The binder covers a mostly helical face of a putative RNA-binding protein of the YhbY family, from Rhodocyclaceae, where small hydrophobic patches lie among charged side chains. The binder is an antibody Fv, with each chain numbered sequentially. All structures here, and all gains, losses and ties, are computed estimates rather than measurements.

The target, possibly one domain of the protein: MLDITSEQRRALRARAHGLNPVVSIAQNGLSESVMREIARSLDSHELIKIRVYNDLREEREAYLKAICDQLDAAPVQHIGKLLVVWRPATEETAPTKARPAARRARAEPRRSKRSFQN

The starting design: VH: QVQLQQSGPGLVKPSQTLSLTCGISGDSSVTILYYYNWLRQSPSRGLEWLGRTSLGETQTNDYAVSMKSRITINPDTSRNQFSLQLNSVTPEDTAVYYCARSPINLGRKRGQYFDVWGRGTLVTVSS VL: QSVLTQPPSASGTPGQRVTISCSGSSSIIGNTAFNWYQQVPGKPPKLLIYYNNRRPSGVSDRFSGSKSGTSASLAISGLQSEDEADYYCEAFDPSLNEAVFGGGTKLTVL

This is the structural model for those sequences.
């Protein structure tokens, strides 16, 4: 699971607000093929919204944890039946920087560097 | 809130088969996304990884090289459990046996870590 | 298992910082991440640090990890009597699909 600060999480939630879901987890659950689809979506968009058709919050939390643990992604938000996850395209090229500069704290990429290309 | 619950006999005679079972409770919707491992711990050899299995449709078993000739790990997806069989035991197999869970690494990083452990079962091999 | 080497013991006084080292062969371990486990007597190991420096939810930020080459270090700050335990480093060799553990370090809080 990728670690992010509370400030990073807040900024990522703001960027995620206008995103449409790009992956769905149907009633039959989180399979290996769905995990691979999530991984590809993270490589393309870095910040994604996942629609979950499971009505049980505990199971959706288990999905969020499993996704982030296995894909080395950060959990950003669980709101309703939506999961928001973030993973930079590579660790060497991640947009995350050391915190102190006010410009860097406010100048994070909009939705992600790749979200507009999809 | 996943828990691993071990069961099996604590005493086994030399040359017989050691058998243990580990039940998985909690997080059932993601059970197939993890490896399920057996490990043991003794004063002479410390912590040893014995092997792992998956419970999904594509079942994979990996065993420690030193154990391959004697070990079997069996998944039972319908009962949400997995077992250890270790054949032809000697007193050197006396140890505390653990089951443990590790994520299947589908990400960019290669690695495994054991995030949930059973309580352990002391198995003594003695006449 | 001689692949990972830890000191057999370490000690410190309450409030101080202690470090525990773990070193291994450069040919295998240099390509993988290190994990750390705490074991209180009579209990199973508990994950403290994974992927060199990451902390699971519920583990105190007094625990931290680092890696340099084929050597890893666990640091415990603000030492408390509850930290008296055995500590194990571990690394997974993906070419062999095997996990390898260090011999453990018994930490005494004086």
């Amino acid at each position: 699971m990728l670690d992010i600060t509370s400030e990073q999480r807040r900024a990522l939630r703001a960027r995620a607000h206008g995103l449409n879901p790009v992956v769905s987890i149907a009633q039959n659950g989180l399979s290996e093929s769905v995990m691979r689809e999530i991984a590809r979506s993270l490589d393309s968009h870095e910040l994604i919204k996942i629609r979950v058709y499971n009505d049980l919050r505990e199971e959706r939390e288990a999905y969020l944890k499993a996704i982030c643990d296995q894909l080395d992604a950060a959990p950003v938000q669980h709101i309703g039946k939506l999961l928001v996850v973030w993973r930079p395209a590579t660790e060497e090229t991640a947009p995350t920087k050391a915190r102190p500069a006010a410009r860097r704290a406010r100048a994070e990429p909009r939705r992600s560097k790749r979200s507009f290309q999809n | 809130q996943v828990q691993l619950q071990q069961s099996g006999p604590g005493l086994v005679k030399p040359s017989q088969t050691l058998s243990l079972t580990c039940g998985i409770s909690g997080d059932s919707s993601v059970t197939i996304l993890y490896y399920y491992n057996w490990l043991r711990q003794s004063p002479s050899r410390g912590l040893e990884w014995l092997g792992r299995t998956s419970l999904g449709e594509t079942q994979t078993n990996d065993y420690a090289v030193s154990m391959k000739s004697r070990i079997t790990i069996n998944p039972d997806t319908s009962r949400n459990q997995f077992s250890l069989q270790l054949n032809s035991v000697t007193p050197e197999d006396t140890a505390v046996y653990y089951c443990a869970r590790s994520p299947i690494n589908l990400g960019r990083k290669r690695g495994q870590y054991f995030d949930v452990w059973g309580r352990g079962t002391l198995v003594t091999v003695s006449s | 298992q001689s692949v990972l080497t830890q000191p057999p013991s370490a000690s410190g006084t309450p409030g101080q910082r202690v470090t525990i080292s773990c070193s291994g062969s450069s040919s295998i371990i240099g390509n993988t991440a290190f994990n750390w486990y705490q074991q209180v007597p009579g209990k199973p190991p508990k994950l403290l640090i994974y992927y060199n420096n990451r902390r699971p939810s519920g583990v105190s930020d007094r625990f931290s990890g680092s890696k340099s080459g084929t050597s890893a270090s666990l640091a415990i700050s603000g030492l408390q009597s509850e930290d008296e335990a055995d500590y194990y480093c571990e690394a997974f060799d993906p070419s062999l699909n095997e996990a390898v553990f260090g011999g453990g370090t018994k930490l005494t809080v004086l």

Initially, heavy CDR-H1 covers target Leu30, Met35, Ala62, Tyr63 and Ala66, CDR-H3 meets Gln70, and the light chain reaches Met1 and Asp72. Each trial edits the best design so far, the parent.

Trial 1 combines heavy N105L and light R54E. Asn105 grazes target Gln70, while Arg54 hydrogen-bonds to the Met1 backbone, touches Leu2 and forms a salt bridge with Asp72. Against the parent, the variant is predicted to bind more weakly. No reliable pose emerges, though a glutamate facing Asp72 would plausibly turn attraction into repulsion.

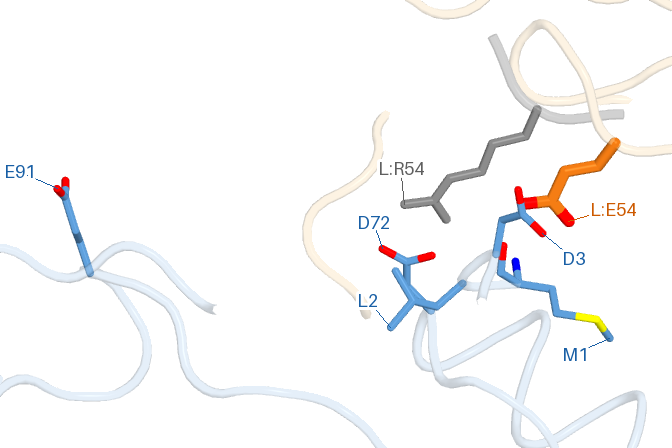
Light R54E near target Met1, Leu2 and Asp72, with the old side chain gray, the new one orange and target residues blue. Dashes in these pictures mark polar contacts in a single prediction; the text goes by what most predictions agree on, which may be fewer bonds.

Trial 2 makes heavy S29Y, where serine rests against target Tyr63. With this edit, binding is expected to increase. Tyrosine spreads across Leu56, Glu58, Glu59 and Ala62, and the wider coverage probably outweighs a lost backbone hydrogen bond between heavy Gly107 and target Gln70. The variant becomes the parent.

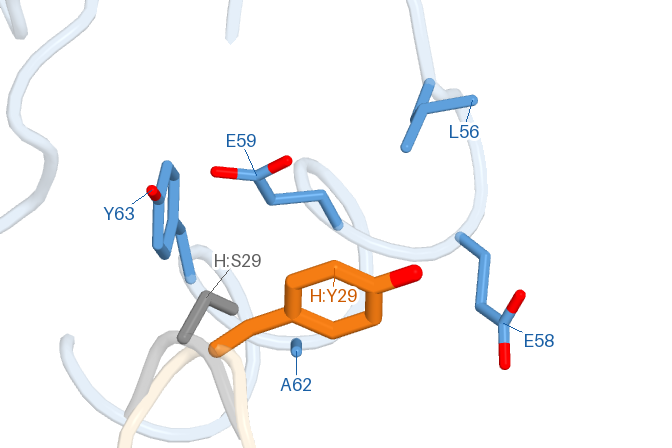
Heavy S29Y beside target Leu56, Glu58, Glu59, Ala62 and Tyr63.

Trial 3 pairs heavy I104Y and R108I. Ile104 touches target Glu32; Arg108 lies against Arg87 and hydrogen-bonds to the backbone of Pro88 and Ala89. The prediction is a far worse binder. Its placement is uncertain, but isoleucine cannot donate arginine's side-chain hydrogen bonds, and tyrosine may fit poorly.

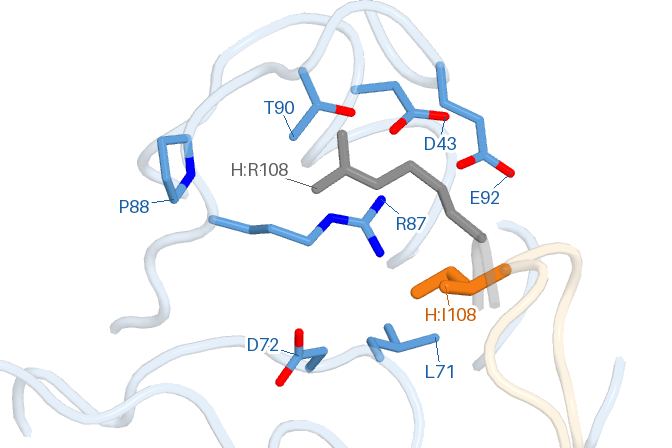
Heavy R108I near target Asp72, Arg87 and Pro88.

Trial 4 introduces heavy G107D and R108E. Gly107 skims target Gln70 and Leu71, and Arg108 holds the backbone beyond Arg87. Compared with the parent, the variant is predicted to bind far more weakly. Neither acid finds a lasting partner. Arg87 might seem to invite negative charge, but nearby Asp72 may repel it.

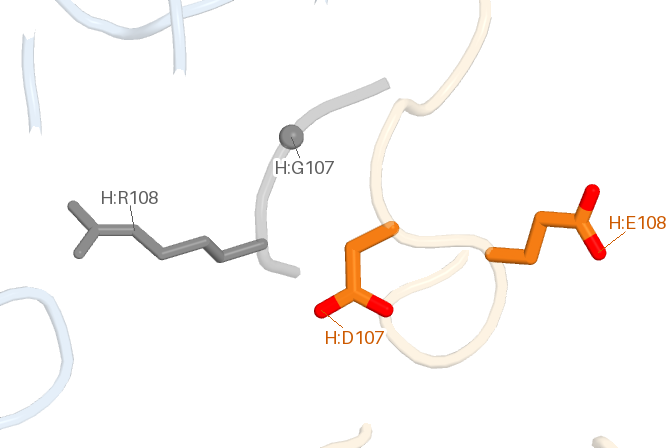
Heavy G107D and R108E, with the old binder laid onto the new pose and no target residue close enough to draw.

Trial 5 makes heavy Y29W, replacing the ring that covers target Leu56, Glu58, Glu59 and Ala62. Binding is expected to fall sharply. The complex has no dependable pose. Since this edit stands alone, the likely lesson is that the site accepts a phenol but not the bulkier indole.

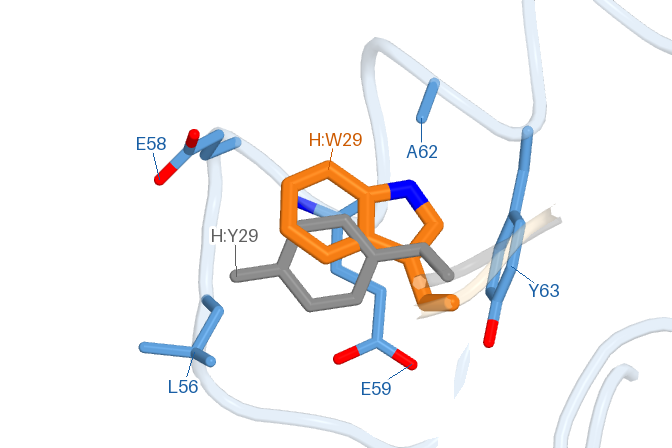
Heavy Y29W laid onto the parent's pose, beside target Leu56, Glu58, Glu59 and Ala62.

Trial 6 joins heavy I104F, at the contact with target Glu32, to light R54M, at the salt bridge with Asp72. The model points to a worse binder. Phenylalanine keeps the Glu32 contact, whereas methionine only brushes Met1. The missing salt bridge is a plausible cause, consistent with trial 1, although neither trial isolates it.

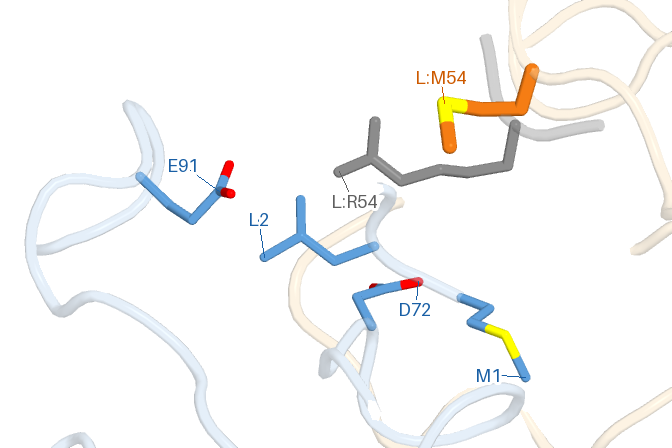
Light R54M near target Met1, Leu2 and Asp72.

Trial 7 combines heavy I104V and R108F, changing the residues that meet target Glu32 and the Arg87 loop. Beside the parent, this variant is predicted to bind much more weakly. The pose shifts: Val104 grazes Gln70, and Phe108 lies against Asp72, Arg87, Thr90 and Glu91, with a backbone hydrogen bond to Asp72. CDR-H1 meanwhile loses contact with Leu56 and Glu58, and heavy Val30 leaves Ala62. A ring among polar residues seems poor compensation.

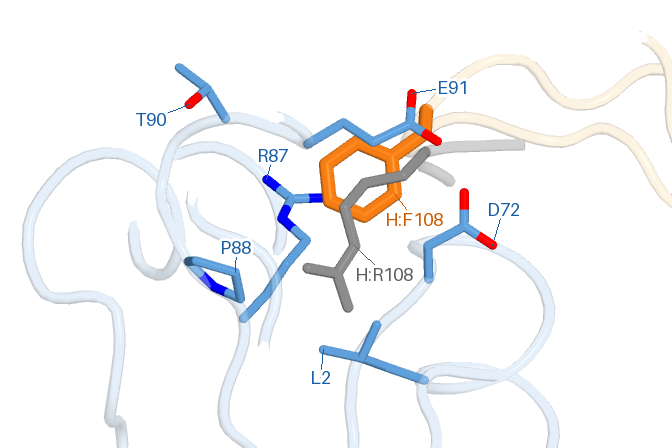
Heavy R108F near target Asp72, Arg87, Thr90 and Glu91, with the old binder laid onto the new pose.

Trial 8 pairs heavy Y29G and T58D. Tyr29 covers the patch around target Glu59, while Thr58 has no stable contact. Binding is expected to drop steeply. Neither new residue engages the target, and the binder shifts. Heavy Leu106 and Gly107 gain backbone hydrogen bonds to Gln70, which apparently cannot replace the coverage lost with tyrosine.

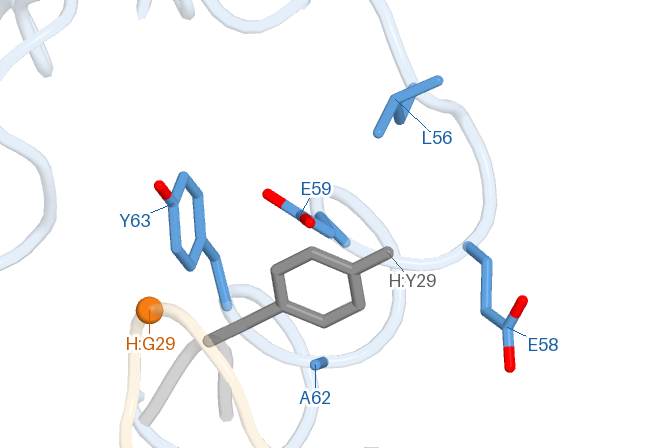
Heavy Y29G beside target Leu56, Glu58, Glu59 and Ala62.

Trial 9 makes heavy I104Q and L106M, where the old residues touch target Glu32 and Met35, respectively. The computed result is a far worse binder. No trustworthy pose is found. Both replacements are more flexible than the branched originals and may define the loop's surface less well.

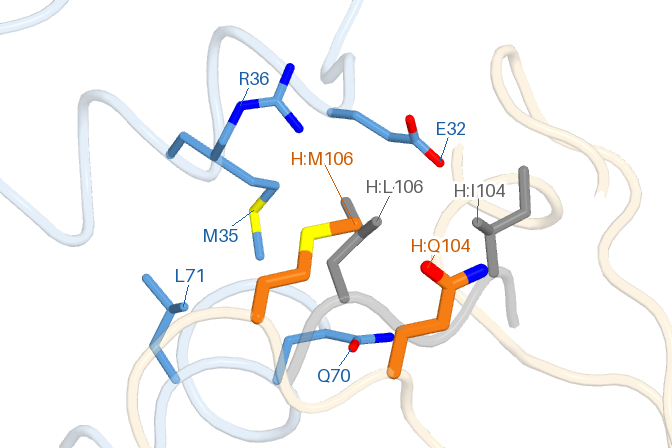
Heavy I104Q and L106M near target Glu32, Met35 and Gln70.

Trial 10 introduces heavy L33F and G107R. Leu33 touches target Leu30, Ser31 and Met35, and its backbone hydrogen-bonds to Gln70; Gly107 skims Gln70 and Leu71. Relative to the parent, the variant is predicted to bind more tightly. In a shifted pose, Phe33 gives up that bond but extends its contacts to Glu32 and Ala66, while Arg107 lies against Arg87 despite their like charges. Heavy Asn105 and Leu106 gain hydrogen bonds to the backbone of Asp69 and Gln70. The ring may fill the hydrophobic patch between helices more completely. Both edits are kept.

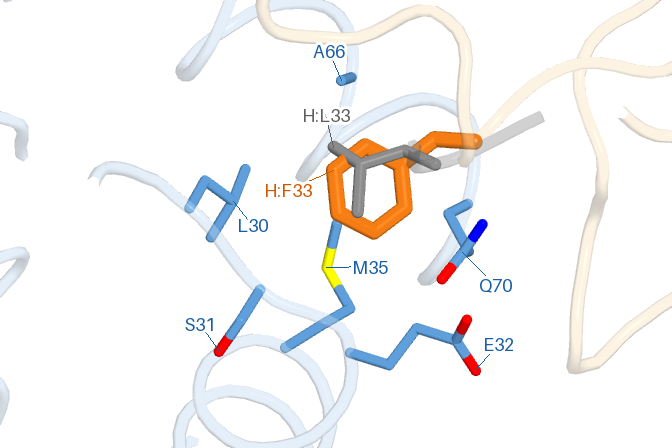
Heavy L33F among target Leu30, Ser31, Glu32, Met35 and Ala66.

Trial 11 combines heavy Y29N and light F92W. Tyr29 now touches only target Glu59 and Ala62, and Phe92 has no regular partner. Binding is expected to rise. Asn29 hydrogen-bonds to the Glu59 backbone and contacts Tyr63, while Trp92 stays clear of the target. A compact donor may suit the shifted pose better than the ring, though an indirect contribution from tryptophan is possible. Both edits carry forward.

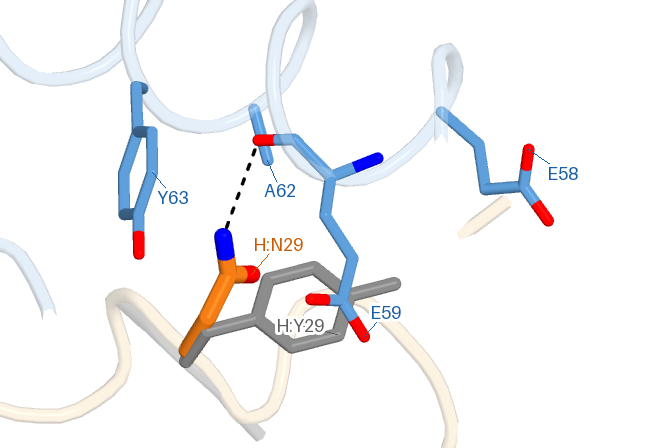
Heavy Y29N beside target Glu59, Ala62 and Tyr63.

Trial 12 pairs heavy L106F and light Y50V. Leu106 rests on target Gln70, sharing a backbone hydrogen bond, and framework Tyr50 bonds to the Met1 backbone. The prediction is a worse binder. Phe106 preserves its bond and adds Leu71, but Val50 loses hold of the target. Removing the tyrosine hydroxyl probably costs more than the new ring supplies.

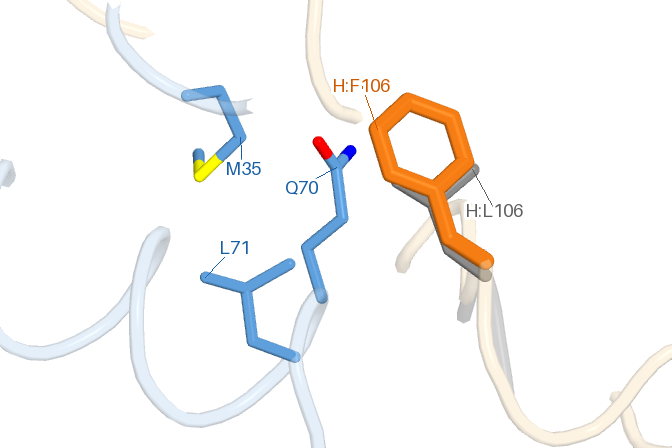
Heavy L106F near target Met35, Gln70 and Leu71.

Trial 13 makes heavy G56N and R107G. Gly56 brushes target Glu32, and Arg107 stretches across Leu71, Asp72, Arg87 and Thr93. Variant and parent are predicted to bind about equally. Asn56 remains peripheral and Gly107 makes no lasting contact. Arginine's contacts may be offset by repulsion from Arg87, which hints that Phe33 mattered more in trial 10. The parent stays.

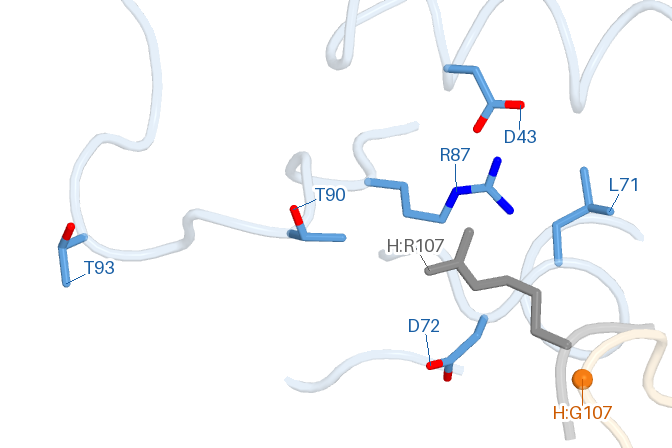
Heavy R107G near target Leu71, Asp72, Arg87 and Thr93.

Trial 14 joins heavy Y113D and light Y51F. Tyr113 only grazes target Met1 and Asp69, and Tyr51 has no persistent contact. Binding is expected to stay about level. Neither replacement engages the target, suggesting that these positions contribute little directly. The parent is retained.

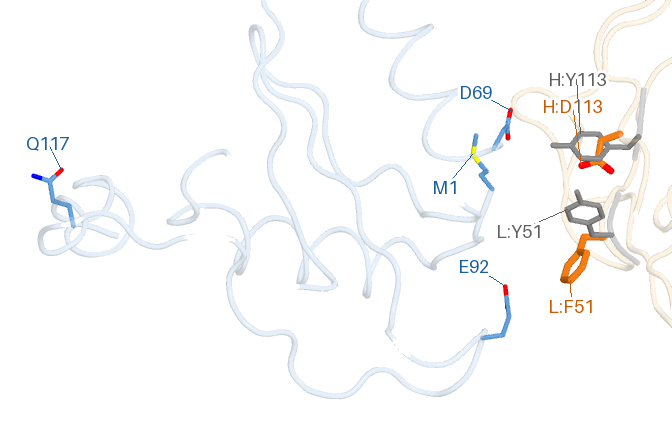
Heavy Y113D and light Y51F, with target Met1 and Asp69.

Trial 15 introduces heavy Y36W and K109P, at positions with no stable target contact. The model indicates a better binder. The new residues make none either, so contacts do not explain the gain. Tryptophan might support the loops and proline might stiffen CDR-H3. Both edits enter the parent.

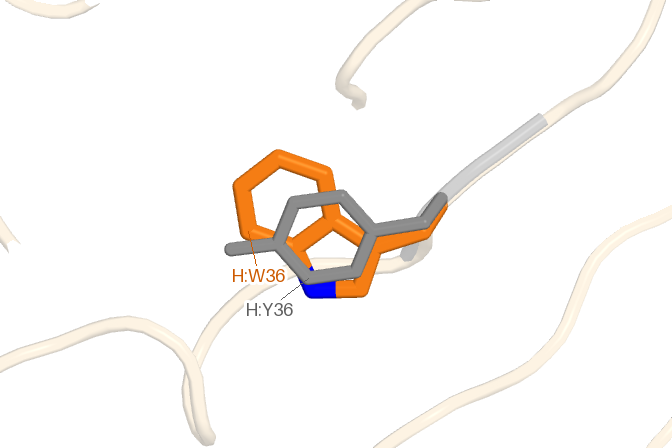
Heavy Y36W, with no target residue close enough to draw.

Trial 16 combines heavy N29I and Y34F. Asn29 bonds to the backbone of target Glu59, while Tyr34 skims Lys65, Ala66 and Asp69. Against the parent, the variant is predicted to bind far more weakly. Its pose is unresolved. Both edits remove hydrogen-bonding groups facing a charged helix, and either loss could matter.

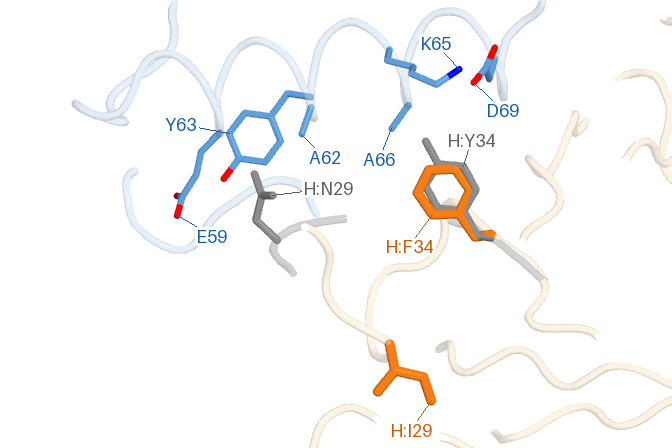
Heavy N29I and Y34F laid onto the parent's pose, near target Glu59, Tyr63, Lys65 and Asp69.

Trial 17 pairs heavy Y34W and I104Y. Tyr34 lightly touches target Lys65, Ala66 and Asp69, and Ile104 now grazes Asp69 and Gln70. Binding is expected to decrease greatly. Trp34 presses against Lys65 and Asp69, and the Tyr104 backbone bonds to Gln70. However, heavy Phe33 loses Ala66, heavy Pro103 loses Asp69, and light Tyr50 loses its bond to Met1. The added bulk seems to disturb established contacts.

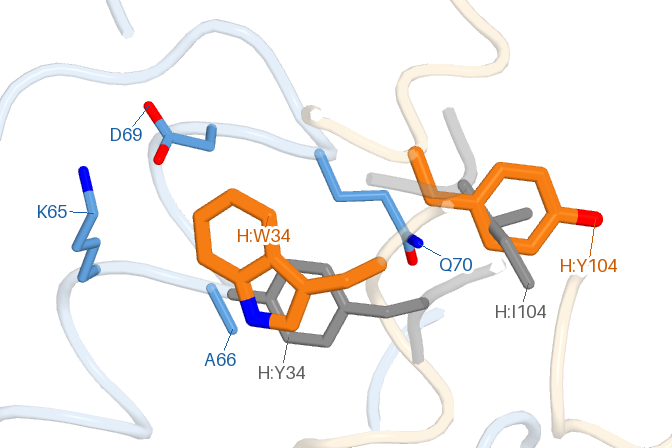
Heavy Y34W and I104Y near target Lys65, Ala66, Asp69 and Gln70.

The best design is that of trial 15, with a confidently modelled interface and far better predicted binding than the start. It carries heavy S29N, L33F, Y36W, G107R and K109P, and light F92W.

Its sequences: VH: QVQLQQSGPGLVKPSQTLSLTCGISGDSNVTIFYYWNWLRQSPSRGLEWLGRTSLGETQTNDYAVSMKSRITINPDTSRNQFSLQLNSVTPEDTAVYYCARSPINLRRPRGQYFDVWGRGTLVTVSS VL: QSVLTQPPSASGTPGQRVTISCSGSSSIIGNTAFNWYQQVPGKPPKLLIYYNNRRPSGVSDRFSGSKSGTSASLAISGLQSEDEADYYCEAWDPSLNEAVFGGGTKLTVL

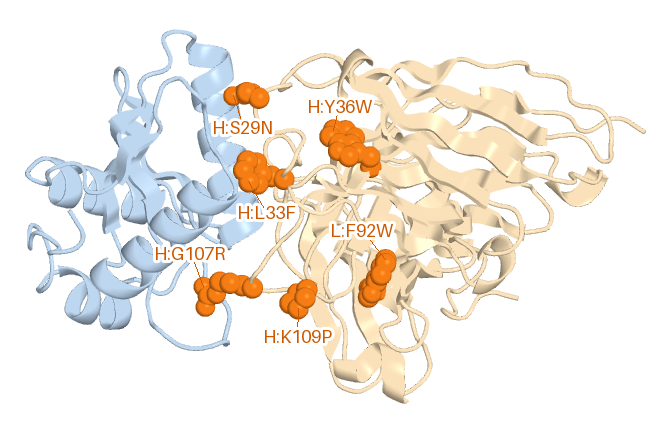
The final complex, target pale blue and binder pale orange, with side chains that differ from the start as orange spheres.

For this target, the predictions favor hydrophobic coverage bordered by well-placed polar groups. Heavy Phe33 covers target Leu30, Met35 and Ala66, with heavy Val30 on Ala62 and Tyr63. Heavy position 29 suits asparagine, which bonds to the Glu59 backbone, or tyrosine in the earlier pose. Heavy Asn105 and Leu106 hold the backbone of target Asp69 and Gln70. Light Arg54 and heavy Arg108 supply positive charge to target Asp72, heavy Asp115 pairs with Lys65, and light Tyr50 offers a hydroxyl to the Met1 backbone. Heavy Trp36 and Pro109 and light Trp92 accompany gains without holding the target.

The clearest thing to avoid is tryptophan at heavy 29. Glycine or isoleucine there also accompanies predicted losses, as does every tested replacement of heavy Tyr34, Ile104, Leu106 and Arg108 or light Tyr50 and Arg54, though always alongside another edit. The predictions favor added bulk only where the surrounding hydrophobic contacts and backbone hydrogen bonds remain well satisfied.